The target is a bacteriocin immunity protein from Enterococcus.

Target sequence: MSKKSDEVNTILKLTDLALNDAEIRSDQQLTYLLIEIKKEALKGKVFYDYKRELSRYVSGFSRRNHFRVPEVLLKLMAIIKTPKAWSGL

Starting minibinder: SLERTIRRLESVLDNFLEKYFDLLEEHDELKAADIAQKYYDRAASVMQSAVAAAKAAAASGSSGPSSSRIISTARSILDSLLDELREELAN

Predicted starting complex, target first:
Amino acid sequence: MSKKSDEVNTILKLTDLALNDAEIRSDQQLTYLLIEIKKEALKGKVFYDYKRELSRYVSGFSRRNHFRVPEVLLKLMAIIKTPKAWSGL
Amino acid sequence: SLERTIRRLESVLDNFLEKYFDLLEEHDELKAADIAQKYYDRAASVMQSAVAAAKAAAASGSSGPSSSRIISTARSILDSLLDELREELAN
């Protein structure tokens, strides 16, 4: 079983858990972003240009939620990877 | 103003989160995220205290440089938390 397939399955699991979290579900912007992450993971993608955007939403959500962030969201941020610019030339 | 101070504190948290997740990405493990959770919780407490201090300063009629002290203190503590997290992940 490939590492990429395991990462996709983990992202799908964490995204579903996050979308069932009552505090997260009350935040429309974060919910929208999580749905987009799920759509990309269903296509088999593990490198996302969402980490910067998710970090901003996590900060805003944290402020609105007394600076608390559910563990599932932090775990999702840890596994999502950003594409790196190719600089070998 | 209080709104500007809060936005600057939010920027401090943004910077912390960027570095926090960079550290977790280096390890690529859910265990790293479990270890890191307590450091985020401590950072959250620091941010709550900083916002409370900013609100108290605004209510007392203070203006100007007290905001920068609140912000720099929060930044210093969050930087220390990042150092502690880095150390624990290195074990």
């Amino acid at each position: 079983m490939s590492k990429k397939s395991d990462e996709v399955n983990t992202i799908l699991k964490l995204t579903d858990l996050a979308l069932n979290d009552a505090e997260i579900r009350s935040d429309q912007q974060l919910t929208y972003l999580l749905i987009e992450i799920k759509k990309e993971a269903l296509k088999g993608k593990v490198f996302y240009d969402y980490k910067r955007e998710l970090s901003r939403y996590v900060s805003g959500f944290s402020r609105r939620n007394h600076f608390r962030v559910p563990e599932v969201l932090l775990k999702l941020m840890a596994i999502i990877k950003t594409p790196k610019a190719w600089s070998g030339l | 103003s209080l709104e500007r101070t809060i936005r600057r504190l939010e920027s401090v948290l943004d910077n912390f989160l960027e570095k926090y997740f960079d550290l977790l990405e280096e390890h690529d493990e859910l265990k790293a995220a479990d270890i890191a959770q307590k450091y985020y919780d401590r950072a959250a407490s620091v941010m709550q205290s900083a916002v409370a201090a900013a609100k108290a300063a605004a209510a007392s009629g203070s203006s100007g440089p007290s905001s920068s002290r609140i912000i720099s203190t929060a930044r210093s503590i969050l930087d220390s938390l990042l150092d502690e997290l880095r150390e624990e992940l290195a074990n």

Every structure and every effect on binding described here is computed, not measured.

## Step 1: Y40→F

Binder Y40, on helix 2, hydrogen-bonds to the target's S62 and F67 backbone, and lies against its F67, R68, V69 and L74. Y40→F is expected to reduce affinity and is dropped.

The variant has no reliable bound structure, so its contacts are unknown. Since only the hydroxyl is removed, a ring here may need those hydrogen bonds to sit well.

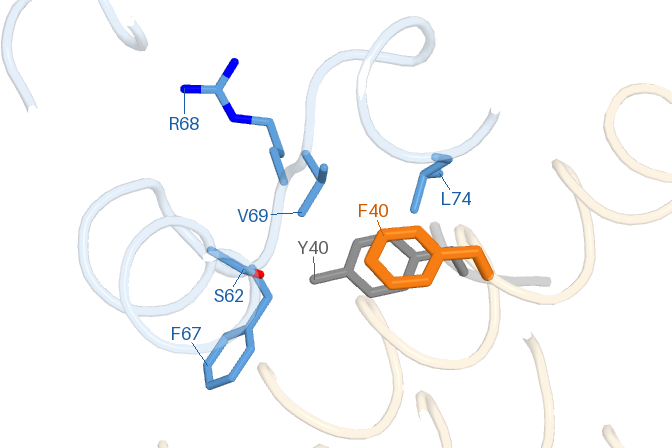
Y40→F, with the old side chain in gray, the new one in orange, and target S62, F67, R68, V69 and L74 in blue. Here and below, any dashes link polar atoms that lie close in one sampled model; the text goes by what most predictions agree on, which may be fewer bonds.

## Step 2: Y40→E and Q48→M

Y40→E puts an acid in place of the same ring, while Q48→M replaces a helix 2 glutamine that hydrogen-bonds to the backbone of target H66. The pair comes out behind in the prediction, so the starting design remains the current lead.

Again the binder cannot be placed with confidence. Burying a charge near target V69 and L74 could be costly, as could losing the glutamine's bond.

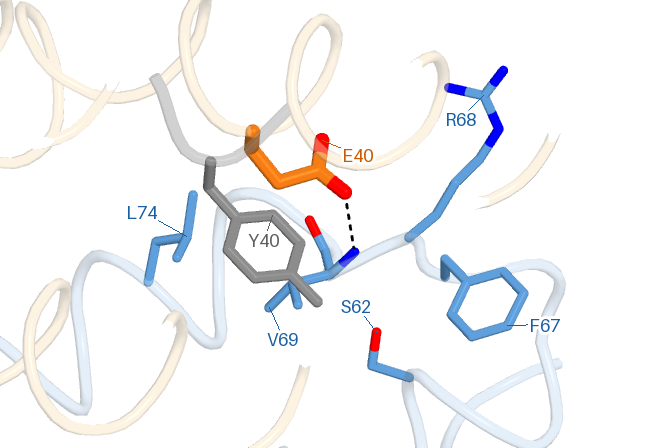
Y40→E beside target S62, F67, R68, V69 and L74.

## Step 3: E25→T

E25→T shortens a helix 1 residue that forms a salt bridge with target K51. The mutation is predicted to be harmless, but brings no gain and is not kept.

Threonine hydrogen-bonds to the same lysine and touches target K81 and T82, while binder L30 loses contact with target K75. The new interactions may make up for the missing charge pair.

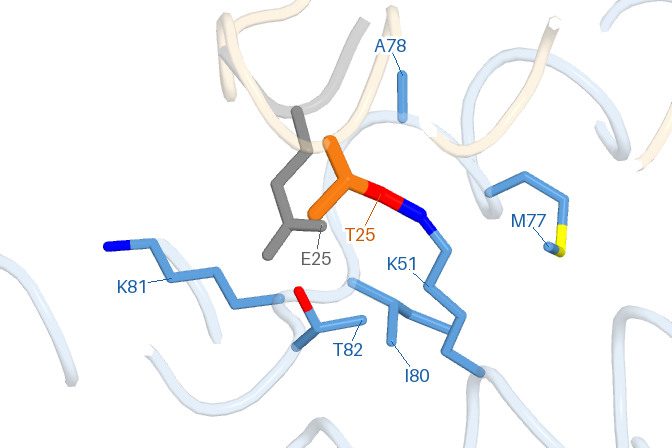
E25→T with target K51, K81 and T82 among its neighbors.

## Step 4: Y40→S

Y40→S takes away the ring that spans target F67, R68, V69 and L74 and holds a hydroxyl out to S62. Predicted binding is stronger, and this becomes the current lead.

Serine only grazes target V69 and L74, but binder Q37 now reaches target L74, and binder A44 reaches target R68. A small, neutral side chain may let helix 2 settle more snugly. On that reading, tyrosine's hydrogen bonds partly repay the cost of its bulk, while phenylalanine has the bulk without the compensation.

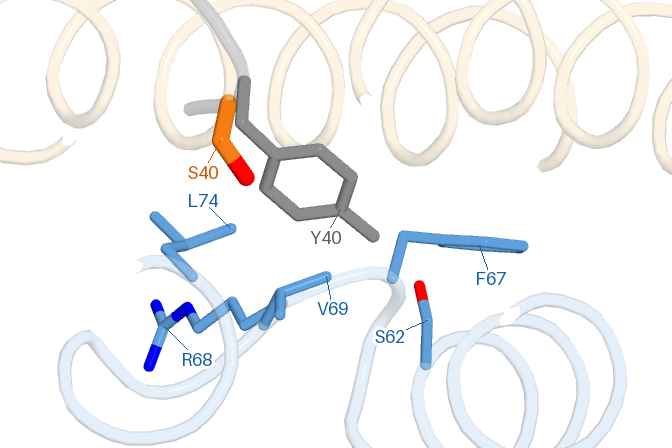
Y40→S facing target S62, F67, R68, V69 and L74.

## Step 5: Q48→Y

Binder Q48 hydrogen-bonds to the backbone of target H66 and, in the current lead, also rests against target F67. Q48→Y is predicted to be harmful, so glutamine stays.

Tyrosine loses the hydrogen bond and makes only glancing contact with F67. The ring apparently finds too little on this target loop to replace what the amide provides.

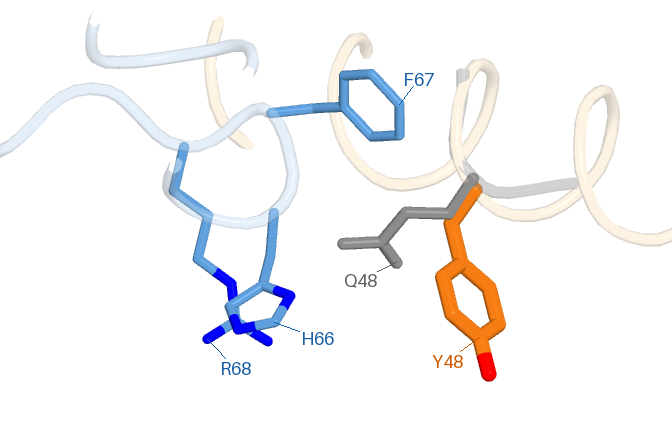
Q48→Y next to target H66, F67 and R68.

## Step 6: S40→Y and A44→E

S40→Y restores the ring where serine skims target V69 and L74, and A44→E replaces an alanine one turn along that touches target F67 and R68. Together they are expected to reduce affinity, and neither is kept.

Tyrosine recovers its hydrogen bonds and glutamate retains alanine's partners, but binder Y20 and Q37 both lose target L74. This fits the idea that the ring keeps its neighbors off the target, although the glutamate may share the blame.

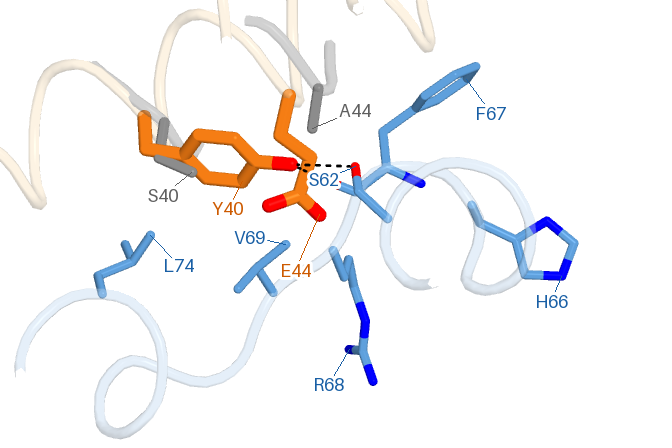
S40→Y and A44→E with target S62, F67, R68, V69 and L74.

## Step 7: L13→H and Q37→K

L13→H changes a helix 1 residue lying against target F67. Q37→K changes a helix 2 residue touching target E71 and L74. The pair comes out ahead in the prediction, and both mutations join the current lead.

Histidine stays on F67, which binder E10 now touches too. Lysine keeps glutamine's contacts and adds a hydrogen bond to the backbone of target V69. That bond and a positive charge near E71 are plausible benefits, but the two mutations' effects cannot be separated.

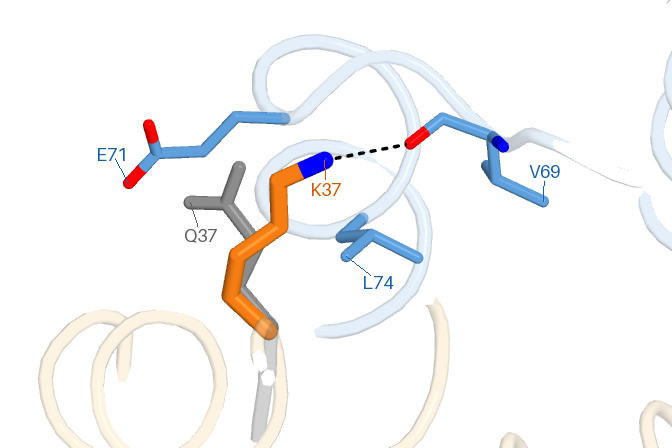
Q37→K beside target V69, E71 and L74.

## Step 8: E18→K and E25→D

On helix 1, E18→K reverses a charge that hardly reaches target R52, and E25→D shortens the acid that pairs with target K51 and hydrogen-bonds to target T82. Predicted binding is about the same, and the current lead stands.

Lysine finds no lasting partner, and binder L24 loses target A78. Aspartate preserves the salt bridge and a bond to T82, which probably explains why little changes.

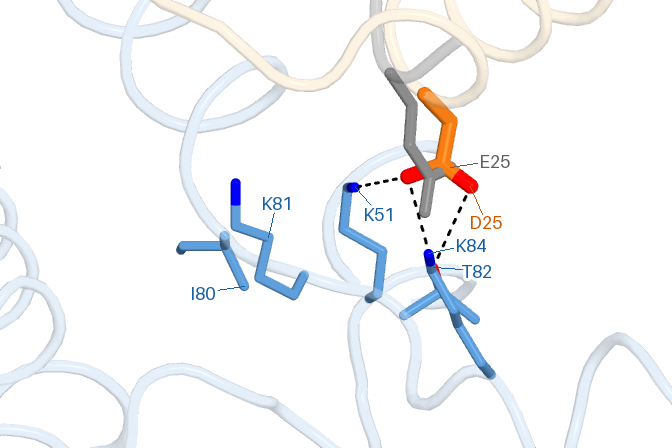
E25→D near target K51, K81 and T82.

## Step 9: D28→G and D34→E

D28→G removes a side chain in the binder's loop that forms a salt bridge with target K81. D34→E lengthens a helix 2 acid lying near the like charge of target E71. The combination is expected to enhance affinity and is carried forward.

Glutamate is still near E71, but it now lies along target K75 and forms a salt bridge with it. Glycine only brushes target A78 and I79, while binder L24 gains target L74 and binder L30 gains target T10 and I79. The longer acid, a more pliable loop that lets the leucines seat, or both could be responsible.

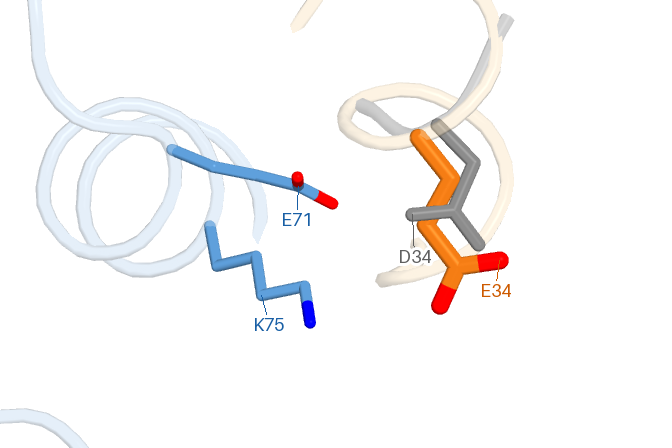
D34→E with target E71 and K75.

## Step 10: F21→R

Binder F21, on helix 1, nestles against target S55, V58 and M77. With F21→R, predicted binding is weaker, so phenylalanine is retained.

Arginine still touches M77 and hydrogen-bonds to S55, but it loses V58 and brings a positive charge close to target K51. Binder D14 also loses its packing against target R63. This patch between target helices seems to prefer an uncharged, hydrophobic side chain.

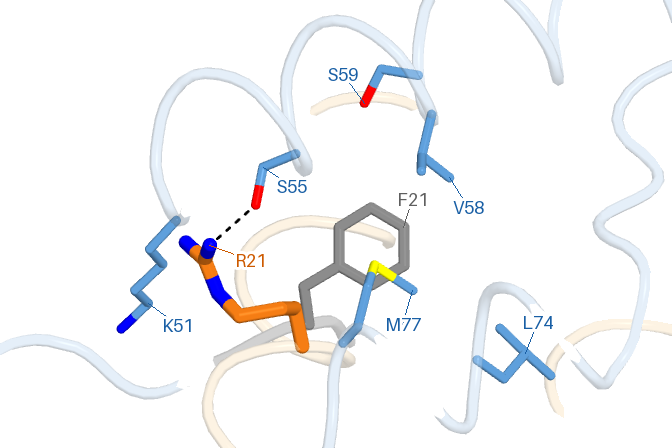
F21→R among target K51, S55, V58 and M77.

## Step 11: L17→M and L24→Q

Two helix 1 leucines change: L17→M at the contact with target S59 and V69, and L24→Q at the contact with target L74 and A78. The variant comes out far behind in the prediction and is discarded.

Methionine scarcely reaches either partner, and glutamine keeps A78 but loses L74. Binder H13 gains a hydrogen bond to target S62, yet binder E10 and L30 lose target F67 and I79, respectively. Looser hydrophobic packing is the likely cause, though each mutation's share is unknown.

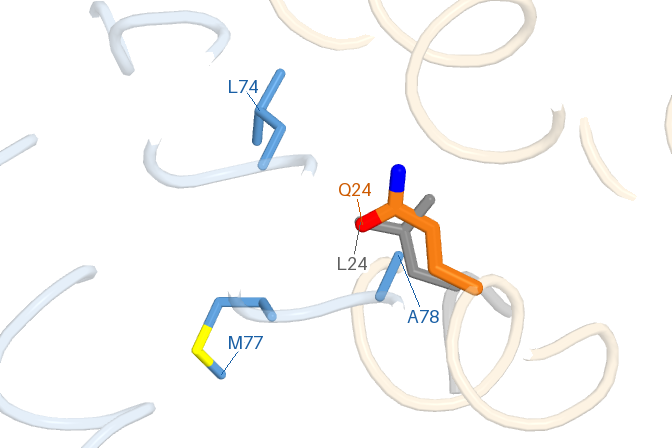
L24→Q opposite target L74, M77 and A78.

## Step 12: H13→W

H13→W enlarges the helix 1 ring that rests on target F67. It comes out level in the prediction, and histidine stays.

Tryptophan holds on to F67 and both touches and hydrogen-bonds to target S62. Meanwhile, packing is lost between binder E10 and target F67, and between binder D14 and target R63. The gains and losses may simply cancel.

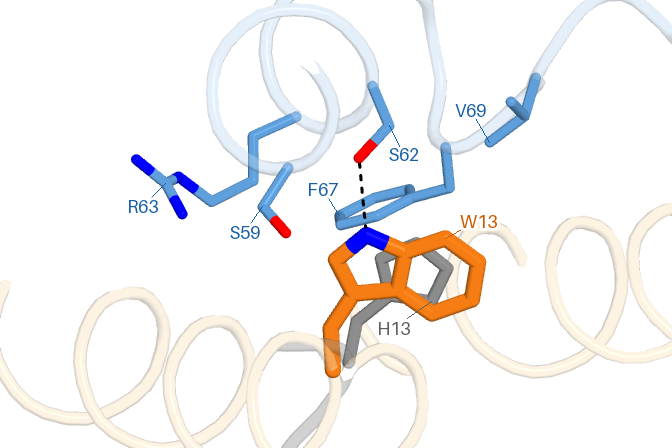
H13→W near target S62, R63 and F67.

## Step 13: E29→L

Binder E29 sits in the loop and has only marginal contact with target A78 and I79. E29→L is predicted to be neutral and is not adopted.

Leucine just skims A78, and a backbone hydrogen bond appears between binder E25 and target K81. Position 29 is probably too peripheral for a hydrophobic side chain to bury much surface.

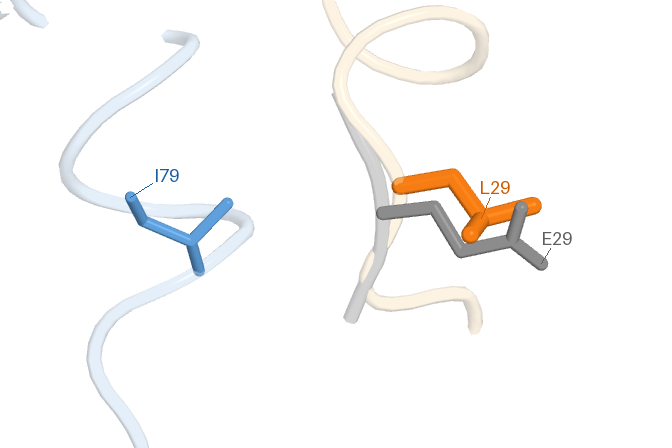
E29→L with target I79.

## Step 14: Y20→V and Q48→T

Y20→V shrinks a helix 1 residue touching target L74, and Q48→T shortens the one bonded to the backbone of target H66. Expected affinity hardly moves, so the current lead is unchanged.

Valine has no stable contact, and threonine only grazes target H66 and F67. Binder E34 loses its salt bridge to target K75, while binder L24 gains target M77. The contacts do not readily explain why these losses cost so little.

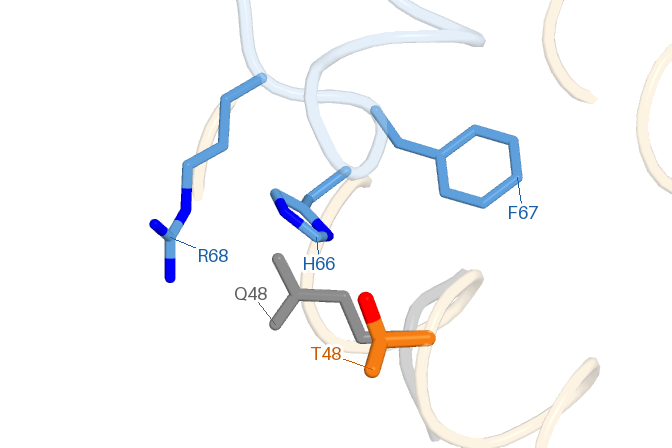
Q48→T alongside target H66, F67 and R68.

## Step 15: A33→E

Binder A33, on helix 2, tucks against target L74 and K75. A33→E is predicted to be harmful and is left out.

Glutamate forms a salt bridge with K75, but gives up L74 and approaches the negative charge of target E71. Packing also suffers elsewhere, at binder D14, F21 and L30 against target R63, S55 and T10, respectively. The extra bulk may shift the binder, with repulsion adding to the cost.

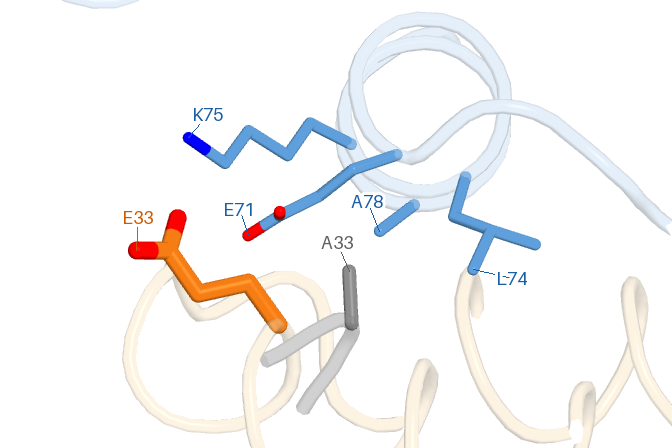
A33→E facing target E71, L74, K75 and A78.

## Step 16: L30→E and K37→Q

On helix 2, L30→E replaces a leucine touching target T10, K75 and I79. K37→Q reverts the lysine that bonds to the backbone of target V69 and touches E71 and L74. The pair is predicted to be harmless, without earning a place in the current lead.

Glutamate keeps leucine's partners and adds a salt bridge to target K13, while glutamine keeps the packing but loses the backbone bond. One may offset the other, or neither may matter much.

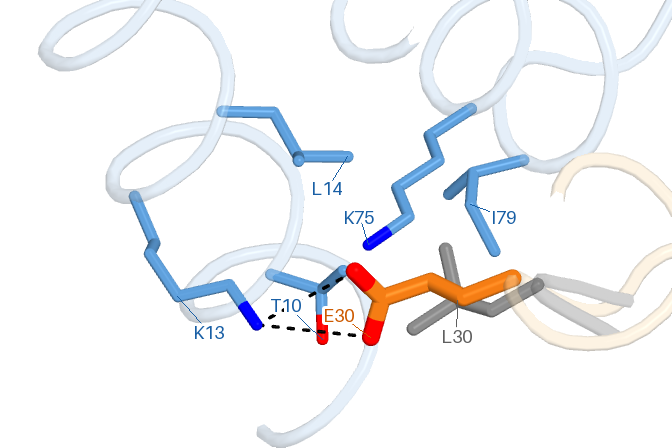
L30→E near target T10, K13, K75 and I79.

## Step 17: V51→R

V51→R puts a long, charged side chain on helix 2 where valine touches target F67. Predicted binding is essentially unchanged, and valine stays.

Arginine maintains that contact, presumably through its aliphatic stem, with the charge left in solvent.

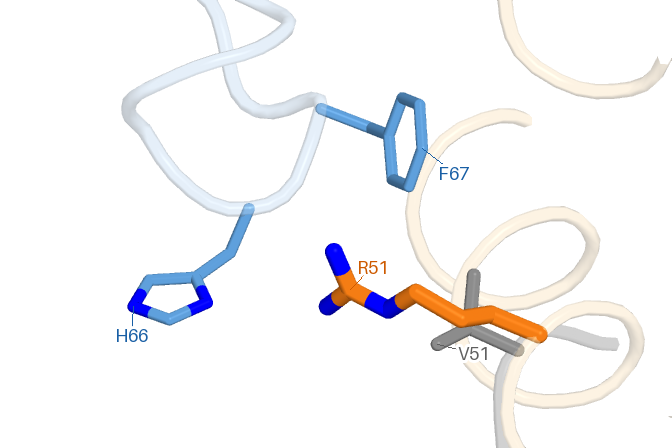
V51→R beside target H66 and F67.

## Step 18: A33→F

A33→F places a large hydrophobic ring where the binder's alanine meets target L74 and K75. It is expected to reduce affinity and is not kept.

Phenylalanine touches target E71, L74 and K75, but binder L24 comes off L74, and binder L30 comes off target T10 and I79. Since an acid and an aromatic both disturb neighboring contacts, size is the likely common problem.

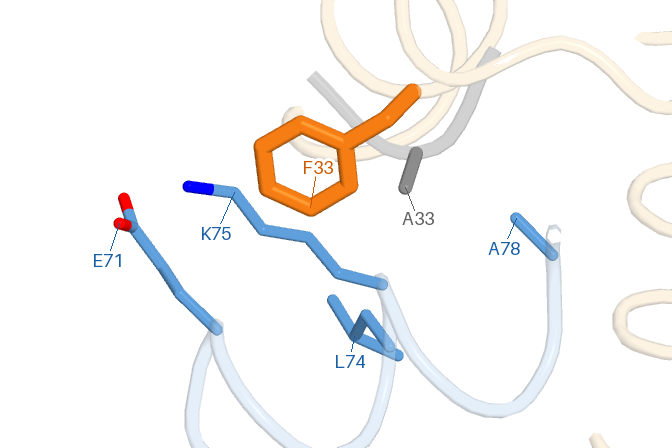
A33→F with target E71, L74, K75 and A78.

## Step 19: L17→Q and E25→Y

L17→Q puts a polar residue at helix 1's contact with target S59 and V69, and E25→Y replaces the acid paired with target K51. The variant comes out behind in the prediction, and the current lead holds.

Glutamine trades leucine's packing for a hydrogen bond to target S62, and tyrosine leans on K51 with no charge to pair with it. Binder D14 and L30 lose packing on target R63 and T10, and binder E34 loses its bridge to target K75. As in step 11, replacing L17 is a plausible culprit, but it is never tested alone.

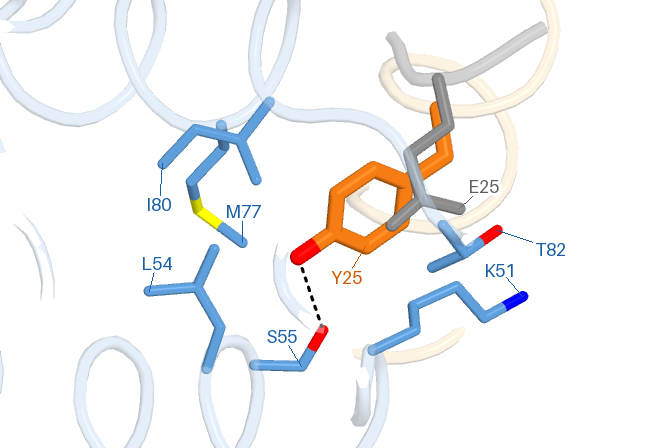
E25→Y near target K51, M77 and T82.

## The final design

The best design is the one from step 9, which comes out far ahead of the start in the prediction. It carries L13→H, D28→G, D34→E, Q37→K and Y40→S, and its interface is modelled with confidence.

Final sequence: SLERTIRRLESVHDNFLEKYFDLLEEHGELKAAEIAKKYSDRAASVMQSAVAAAKAAAASGSSGPSSSRIISTARSILDSLLDELREELAN

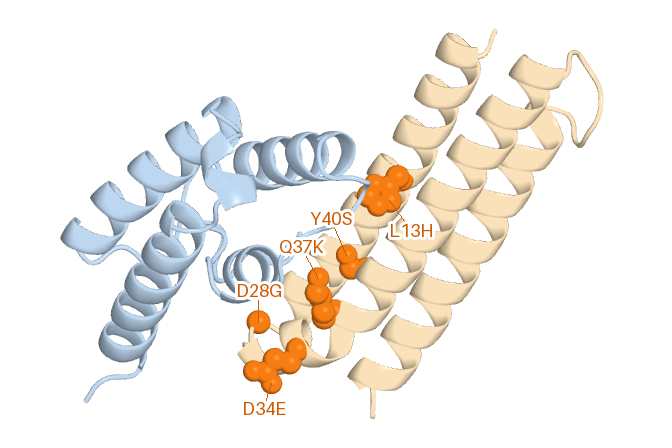
The final complex, with the target in pale blue, the binder in pale orange, and side chains that differ from the start as orange spheres.

## What this target wants

The predictions favor a hydrophobic stripe on binder helix 1, with L17 against target S59 and V69, F21 against S55, V58 and M77, and L24 against L74 and A78. The evidence is most direct for F21, since the leucines only change alongside other mutations. Binder E10, H13, A44, M47 and V51 surround target F67, and positions 13 and 51 accept larger residues that keep this contact.

On helix 2, they favor small side chains at 33 and 40, namely alanine and serine. Lysine at 37, near target V69 and E71, and glutamate at 34, near target K75, each belong to a favored pair, with H13 and loop G28 respectively. Binder position 25 does about equally well with an acid or threonine facing target K51, and positions 18, 20 and 29 appear tolerant.

The predictions argue against bulk at binder position 33, a ring at 40, arginine at 21, tyrosine at 48, and replacing L17 and L24 together. Against this target, they favor side chains that leave the surrounding hydrophobic packing intact over those that add a local contact at its expense.